# Minibinder mutations against an actinomycete sigma factor

The target was a sigma-70 family RNA polymerase sigma factor from Actinomycetes, possibly a single domain of it.

Target sequence: MESPDELTRLALAARDGRDPWAVEDFVRAVQGDVWRLCAHLGDADRADDLAQDCFVRVLRSLRSFRGDAPVRPWLFTIVRRVVADDIRARQRRRREPVAPAAAV

Starting binder sequence: MILERLRRAQRFVLRIIVRVAEALMEVMARSGDGGGAKEEFLERLLARLFREYFRIRRLIREARREARRHRHQ

Predicted structure:
Amino acid sequence: MESPDELTRLALAARDGRDPWAVEDFVRAVQGDVWRLCAHLGDADRADDLAQDCFVRVLRSLRSFRGDAPVRPWLFTIVRRVVADDIRARQRRRREPVAPAAAV
Amino acid sequence: MILERLRRAQRFVLRIIVRVAEALMEVMARSGDGGGAKEEFLERLLARLFREYFRIRRLIREARREARRHRHQ
Repeated sequence: MESPDELTRLALAARDGRDPWAVEDFVRAVQGDVWRLCAHLGDADRADDLAQDCFVRVLRSLRSFRGDAPVRPWLFTIVRRVVADDIRARQRRRREPVAPAAAV
Repeated sequence: MILERLRRAQRFVLRIIVRVAEALMEVMARSGDGGGAKEEFLERLLARLFREYFRIRRLIREARREARRHRHQ
């Protein structure tokens, strides 16, 4: 008998919005792994910004998580997409003027 | 003392993140096609809060490194 992992149960609880502790516990449980994967796929200097972007996407996408497979592969798919988008954005930035980042 | 303050600050930021995330998910569910300006505002706020969260995480890691040096002496 293989138990469902606690992380997947936590993600479903966070998705359903009935337990304010679930979102907090989910973020706390995965933030280290997300950060480390961002550092590995991108680099350490960008890992904070990449992890930030990952969590925004994760929280936006959480309602689409079906729960019929472990959440960790689903999460890491999002991380890979965020890093890929960042690489493309950096390549575009080398060719275009710098965005007005300091305005706000 | 410093580590304790940092952990408290991180918990505080995370609690705000949760409230902003719940608001964002509610706006997305109610609109179906996005809330436009409200959704964008909540996303930008969420991004800034996560930036602070990971900044504090870095400070905590640095503080733990300091504590480990004391233990090895």

All structures and binding outcomes here were computed, and none was measured.

## 1. R to K at position 57

In the binder's second helix, R57 hydrogen-bonded to target Q31 and lay against W35, near the like-charged R36. With K, the candidate was predicted to bind worse than the starting design, which remained the baseline. K57 kept the Q31 bond but left W35, suggesting that arginine's flat guanidinium group suited the indole ring better.

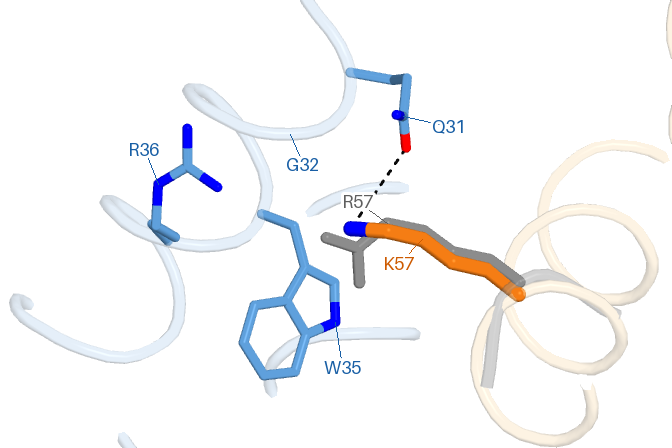
R to K at position 57, with the old side chain gray, the new one orange, and target Q31, G32, W35 and R36 blue. In every panel, a dashed line is a polar contact in that particular model; the text goes by what most predictions agree on, which may be fewer bonds.

## 2. M to Q at position 28

M28, in the binder's first helix, rested against target R60. Mutation to Q improved the modelled interface, and this candidate became the baseline. Q28 hydrogen-bonded to the R60 backbone, packed against target R63 and bonded to it through its own backbone. These polar contacts apparently outweighed the loss of binder E39's salt bridge to R60.

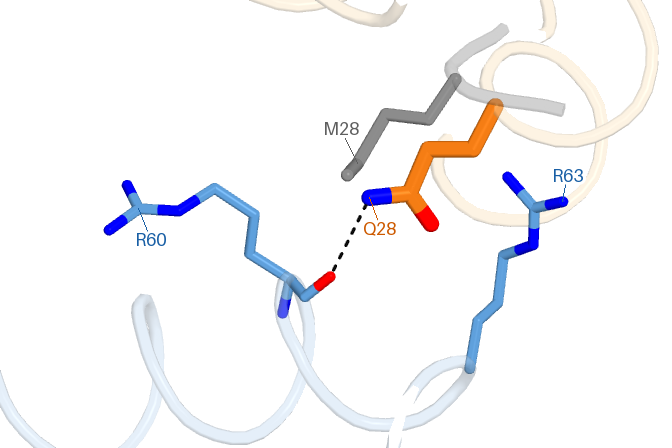
M to Q at position 28, with target R60 and R63.

## 3. L to R at position 24

One turn earlier, binder L24 also leaned on target R60. The R candidate was predicted to bind far worse and was dropped. It placed a positive charge beside R60, and binder Q28 lost its bond to that residue's backbone. Repulsion was the likely cause.

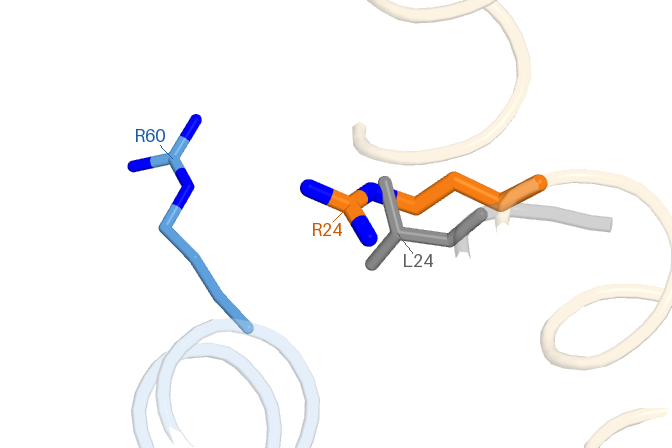
L to R at position 24, beside target R60.

## 4. F to R at position 54

F54, in the binder's second helix, sat among target Q31, W35, D48, A51, Q52 and F55. With R there, the modelled interface deteriorated sharply, and the baseline stood. The candidate could not be placed reliably on the target, so its contacts were unknown. A flexible, charged chain was probably a poor substitute for a ring between W35 and F55.

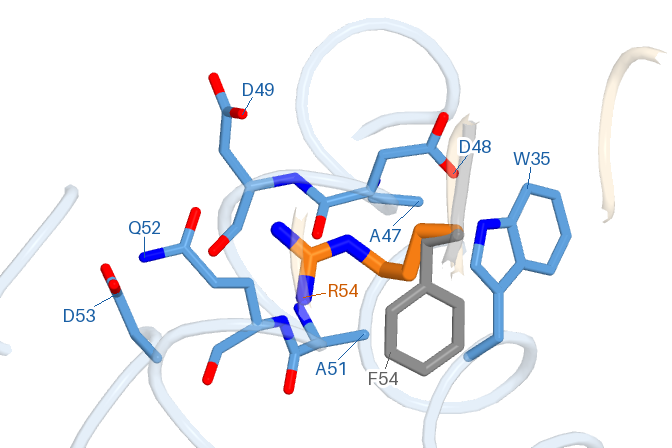
F to R at position 54, laid onto the baseline pose, with target residues including W35, D48, A51 and Q52.

## 5. F to Y at position 50

A turn away, binder F50 contacted target V27, Q52, F55 and L59. Predicted binding was worse with Y, so F stayed. Y50 lost V27 and L59, and the bond to target Q31 passed from binder R57 to Y53. The added hydroxyl may have pushed the ring away from its nonpolar partners.

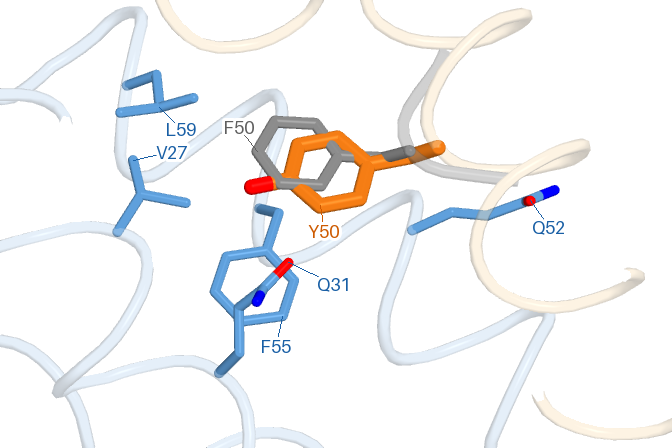
F to Y at position 50, with target V27, Q31, Q52, F55 and L59.

## 6. V to G at position 18

V18, in the binder's first helix, packed against target V23 and E24. The G candidate was predicted to bind better and became the baseline, carrying Q28 with it. G18 only grazed V23, but binder A21 now reached V23 and binder M25 reached target L62, while binder F54 left target Q31. Although glycine usually destabilizes helices, removing the side chain may have let this one settle closer.

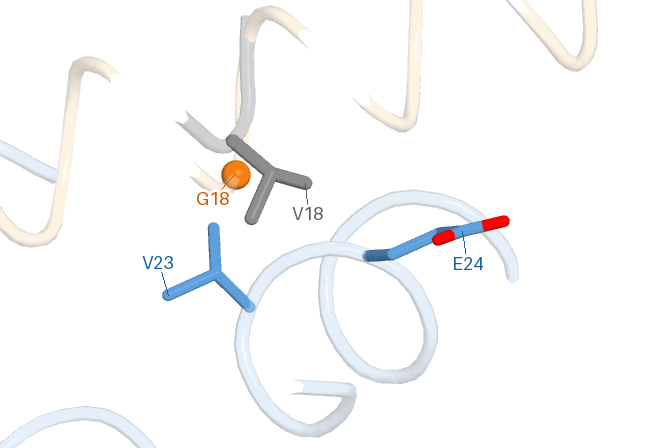
V to G at position 18, with target V23 and E24.

## 7. D to R at position 33

D33, in the loop between the binder's helices, had no lasting contact with the target. Mutation to R left the modelled interface essentially unchanged and was not kept. R33 also found no partner, which probably made the charge reversal irrelevant.

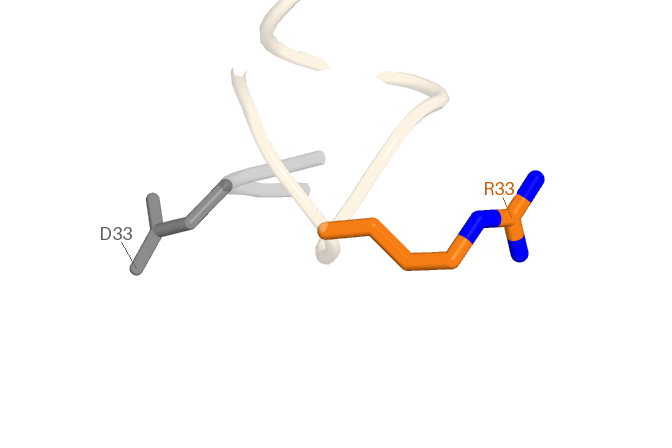
D to R at position 33, with no target residue near enough to draw.

## 8. E to A at position 40

E40, early in the binder's second helix, did not engage the target. The A candidate was predicted to bind about as well, and the baseline held. A40 likewise stayed clear of the interface.

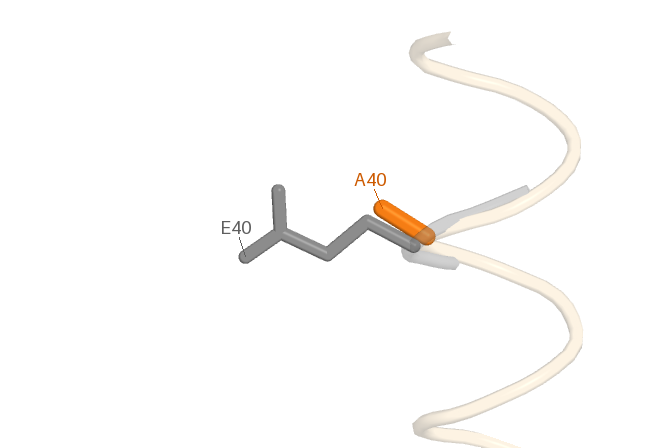
E to A at position 40, with no target residue in range.

## 9. S to G at position 31

S31 ended the binder's first helix and made no consistent target contact. Predicted binding hardly moved with G, so S remained. G31 made none either, and any added flexibility seemed not to matter.

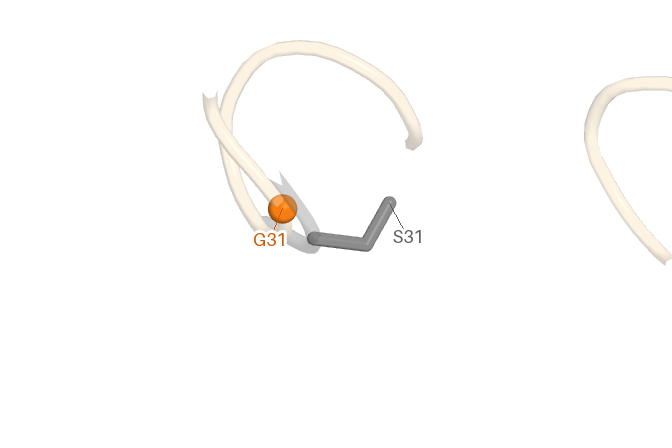
S to G at position 31, too far from the target for its residues to be drawn.

## 10. E to K at position 43

E43, in the binder's second helix, lay against target R60 and formed a salt bridge with it. The modelled interface deteriorated greatly with K, and the mutation was discarded. K43 still touched R60, but as a like charge, and binder M25 lost target R63. As at position 24, repulsion from R60 offered the simplest explanation.

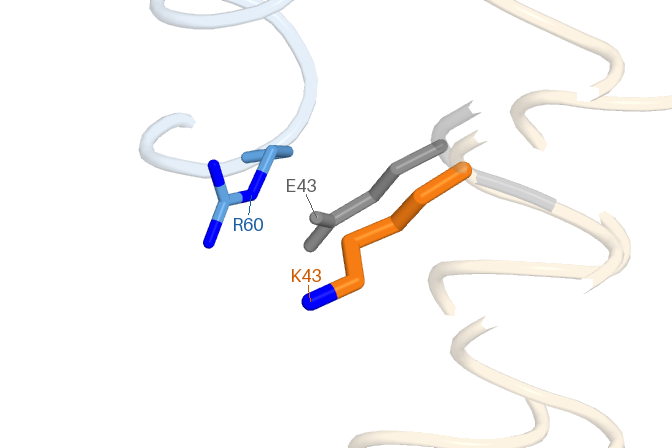
E to K at position 43, beside target R60.

## 11. F to Y at position 54

In the current baseline, binder F54 touched target W35, D48, A51, Q52 and F55. Y was predicted to bind worse and was set aside. Y54 kept these partners except Q52. Retaining a ring cost less than R had, but the site appeared to prefer one without a polar group.

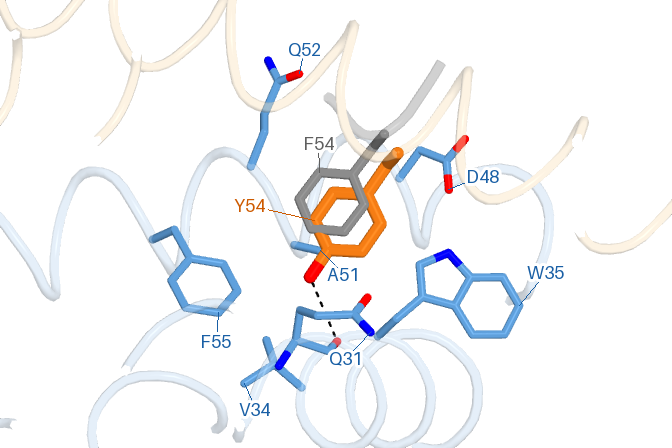
F to Y at position 54, among target residues including W35, D48, A51, Q52 and F55.

## 12. A to L at position 21

A21, in the binder's first helix, nestled against target V23 and L59. The L candidate was predicted to bind much worse, leaving the baseline in place. L21 touched the same residues and binder Y53 gained target V27, but binder L14, M25 and Q28 lost their links to target R28, L62 and R60, respectively. The extra bulk probably levered the helix outward.

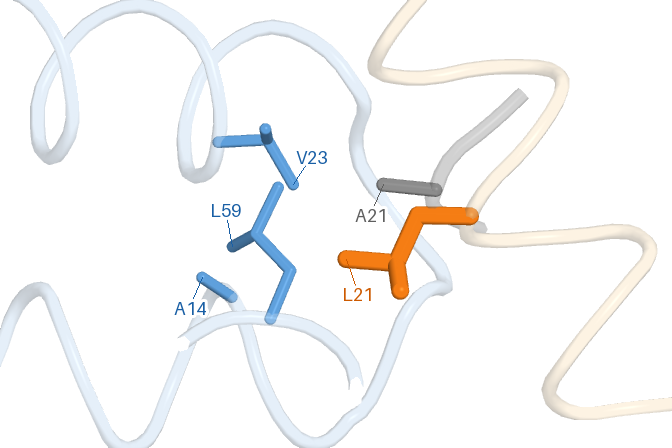
A to L at position 21, with target A14, V23 and L59.

## 13. E to R at position 22

Next along the helix, binder E22 brushed the target loop at D19 and P20. With R, the modelled interface was neither better nor worse, and E was retained. R22 hydrogen-bonded to the backbone of target G17 and lay against P20. Such contacts at the rim may have been too exposed to add much.

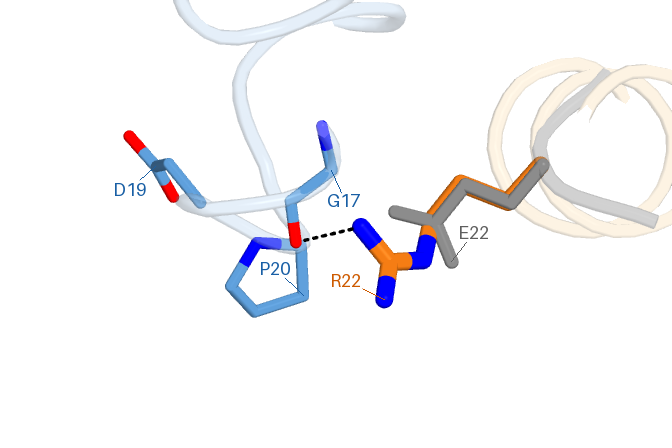
E to R at position 22, with target G17, D19 and P20.

## 14. F to W at position 50

Binder F50 still occupied the patch formed by target V27, Q52, F55 and L59. Mutation to W made predicted binding far worse and was rejected. W50 kept those contacts and added target V56, yet binder L14, A21 and Q28 lost their links to target R28, V23 and R60, respectively. The larger ring likely displaced the first helix. Together with the Y result, this suggested a site closely matched to F.

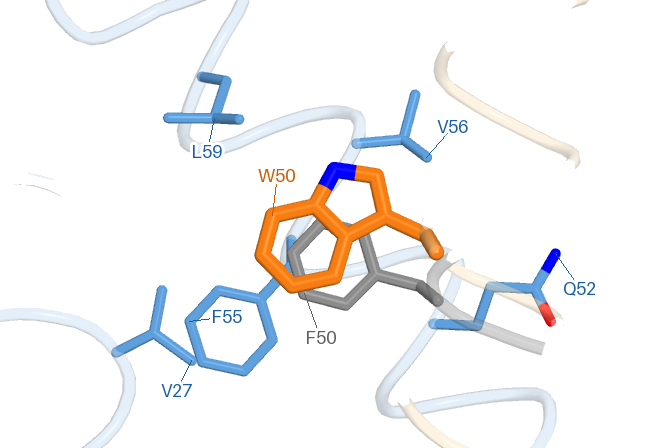
F to W at position 50, with target V27, Q52, F55, V56 and L59.

## 15. A to V at position 21

Binder A21, against target V23 and L59, was next changed to V. The modelled interface deteriorated, though less than with L, and A stayed. V21 had the same partners, so contacts alone did not explain the loss. A penalty that grew with side-chain size was consistent with a tight space.

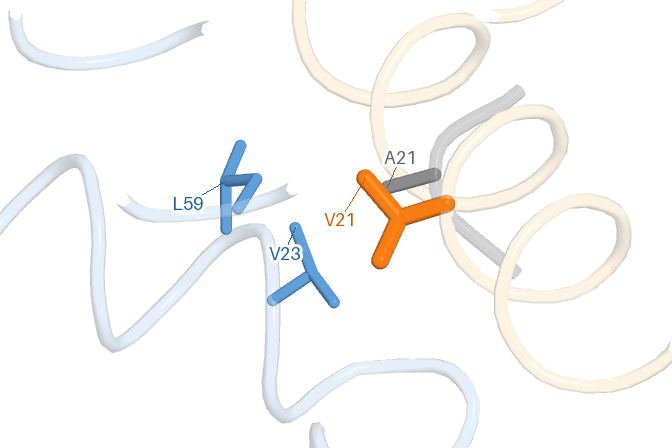
A to V at position 21, with target V23 and L59.

## 16. R to H at position 15

R15, in the binder's first helix, rested on target W21. The H candidate was predicted to bind comparably and was not carried forward. H15 preserved that contact, and binder R19 gained a hydrogen bond to the backbone of target P20. Either flat group seemed adequate against W21.

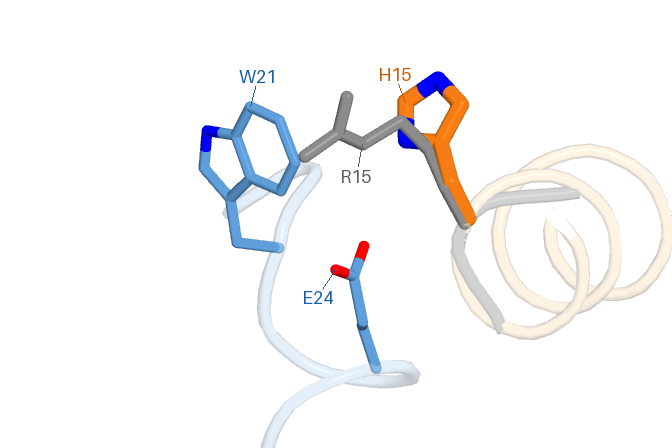
R to H at position 15, with target W21 and E24.

## 17. E to I at position 22

Binder E22, lightly touching target D19 and P20, was changed to I. Predicted binding stayed level, as did the baseline. I22 spread across target G17, R18, D19 and P20, and binder R19 reached P20, but binder R15 and M25 lost target W21 and L62, respectively. Gains and losses may have cancelled, and as with R, more contact with this loop brought no clear benefit.

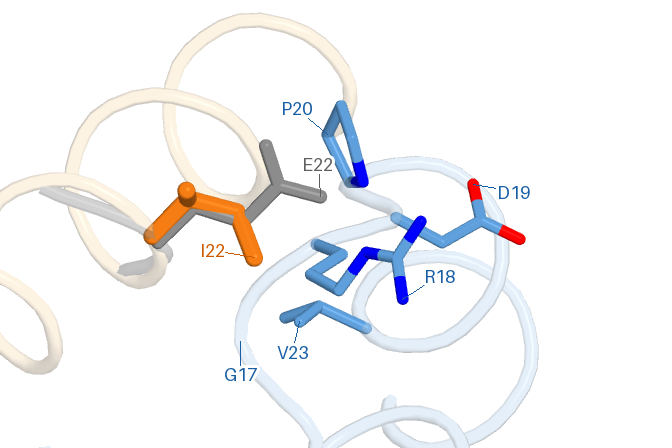
E to I at position 22, with target G17, R18, D19, P20 and V23.

## 18. I to V at position 17

I17, in the binder's first helix, made only glancing contact with target L59. Shortening it to V made no appreciable difference to the modelled interface, so I was kept. V17 merely skimmed target V23 and L59, suggesting that neither side chain contributed much.

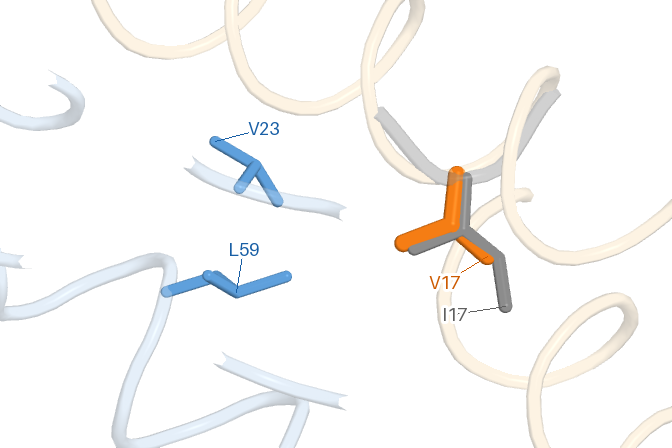
I to V at position 17, with target V23 and L59.

## The final design and what the target favored

The best design was candidate 6, combining M to Q at position 28 with V to G at position 18. It was predicted to bind far better than the starting design, with a confidently modelled interface.

Final binder sequence: MILERLRRAQRFVLRIIGRVAEALMEVQARSGDGGGAKEEFLERLLARLFREYFRIRRLIREARREARRHRHQ

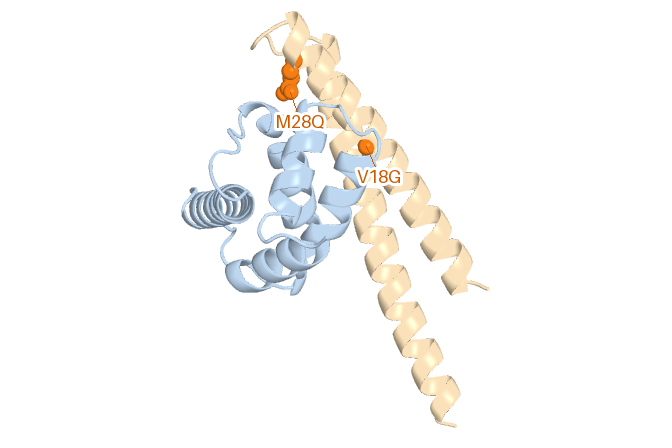
The final complex, with the target pale blue, the binder pale orange and the mutated side chains as orange spheres.

The predictions favored phenylalanine at binder position 50, against target V27, F55 and L59, and at position 54, against target W35 and F55. Beside target V23 they favored small residues, G at 18 and A at 21. Polar contacts flanked this core: binder R57 met target Q31 and W35, while binder Q28 and E43 engaged the backbone and charge of target R60. Binder L14, M25, L46, Y53 and R58 also touched the target but were never varied, and the mutations tried at 15, 17, 22, 31, 33 and 40 mattered little.

The modelled outcomes argued against positive charge near target R60, extra bulk at binder positions 21 or 50, polar groups at 50 or 54, and lysine in place of binder R57.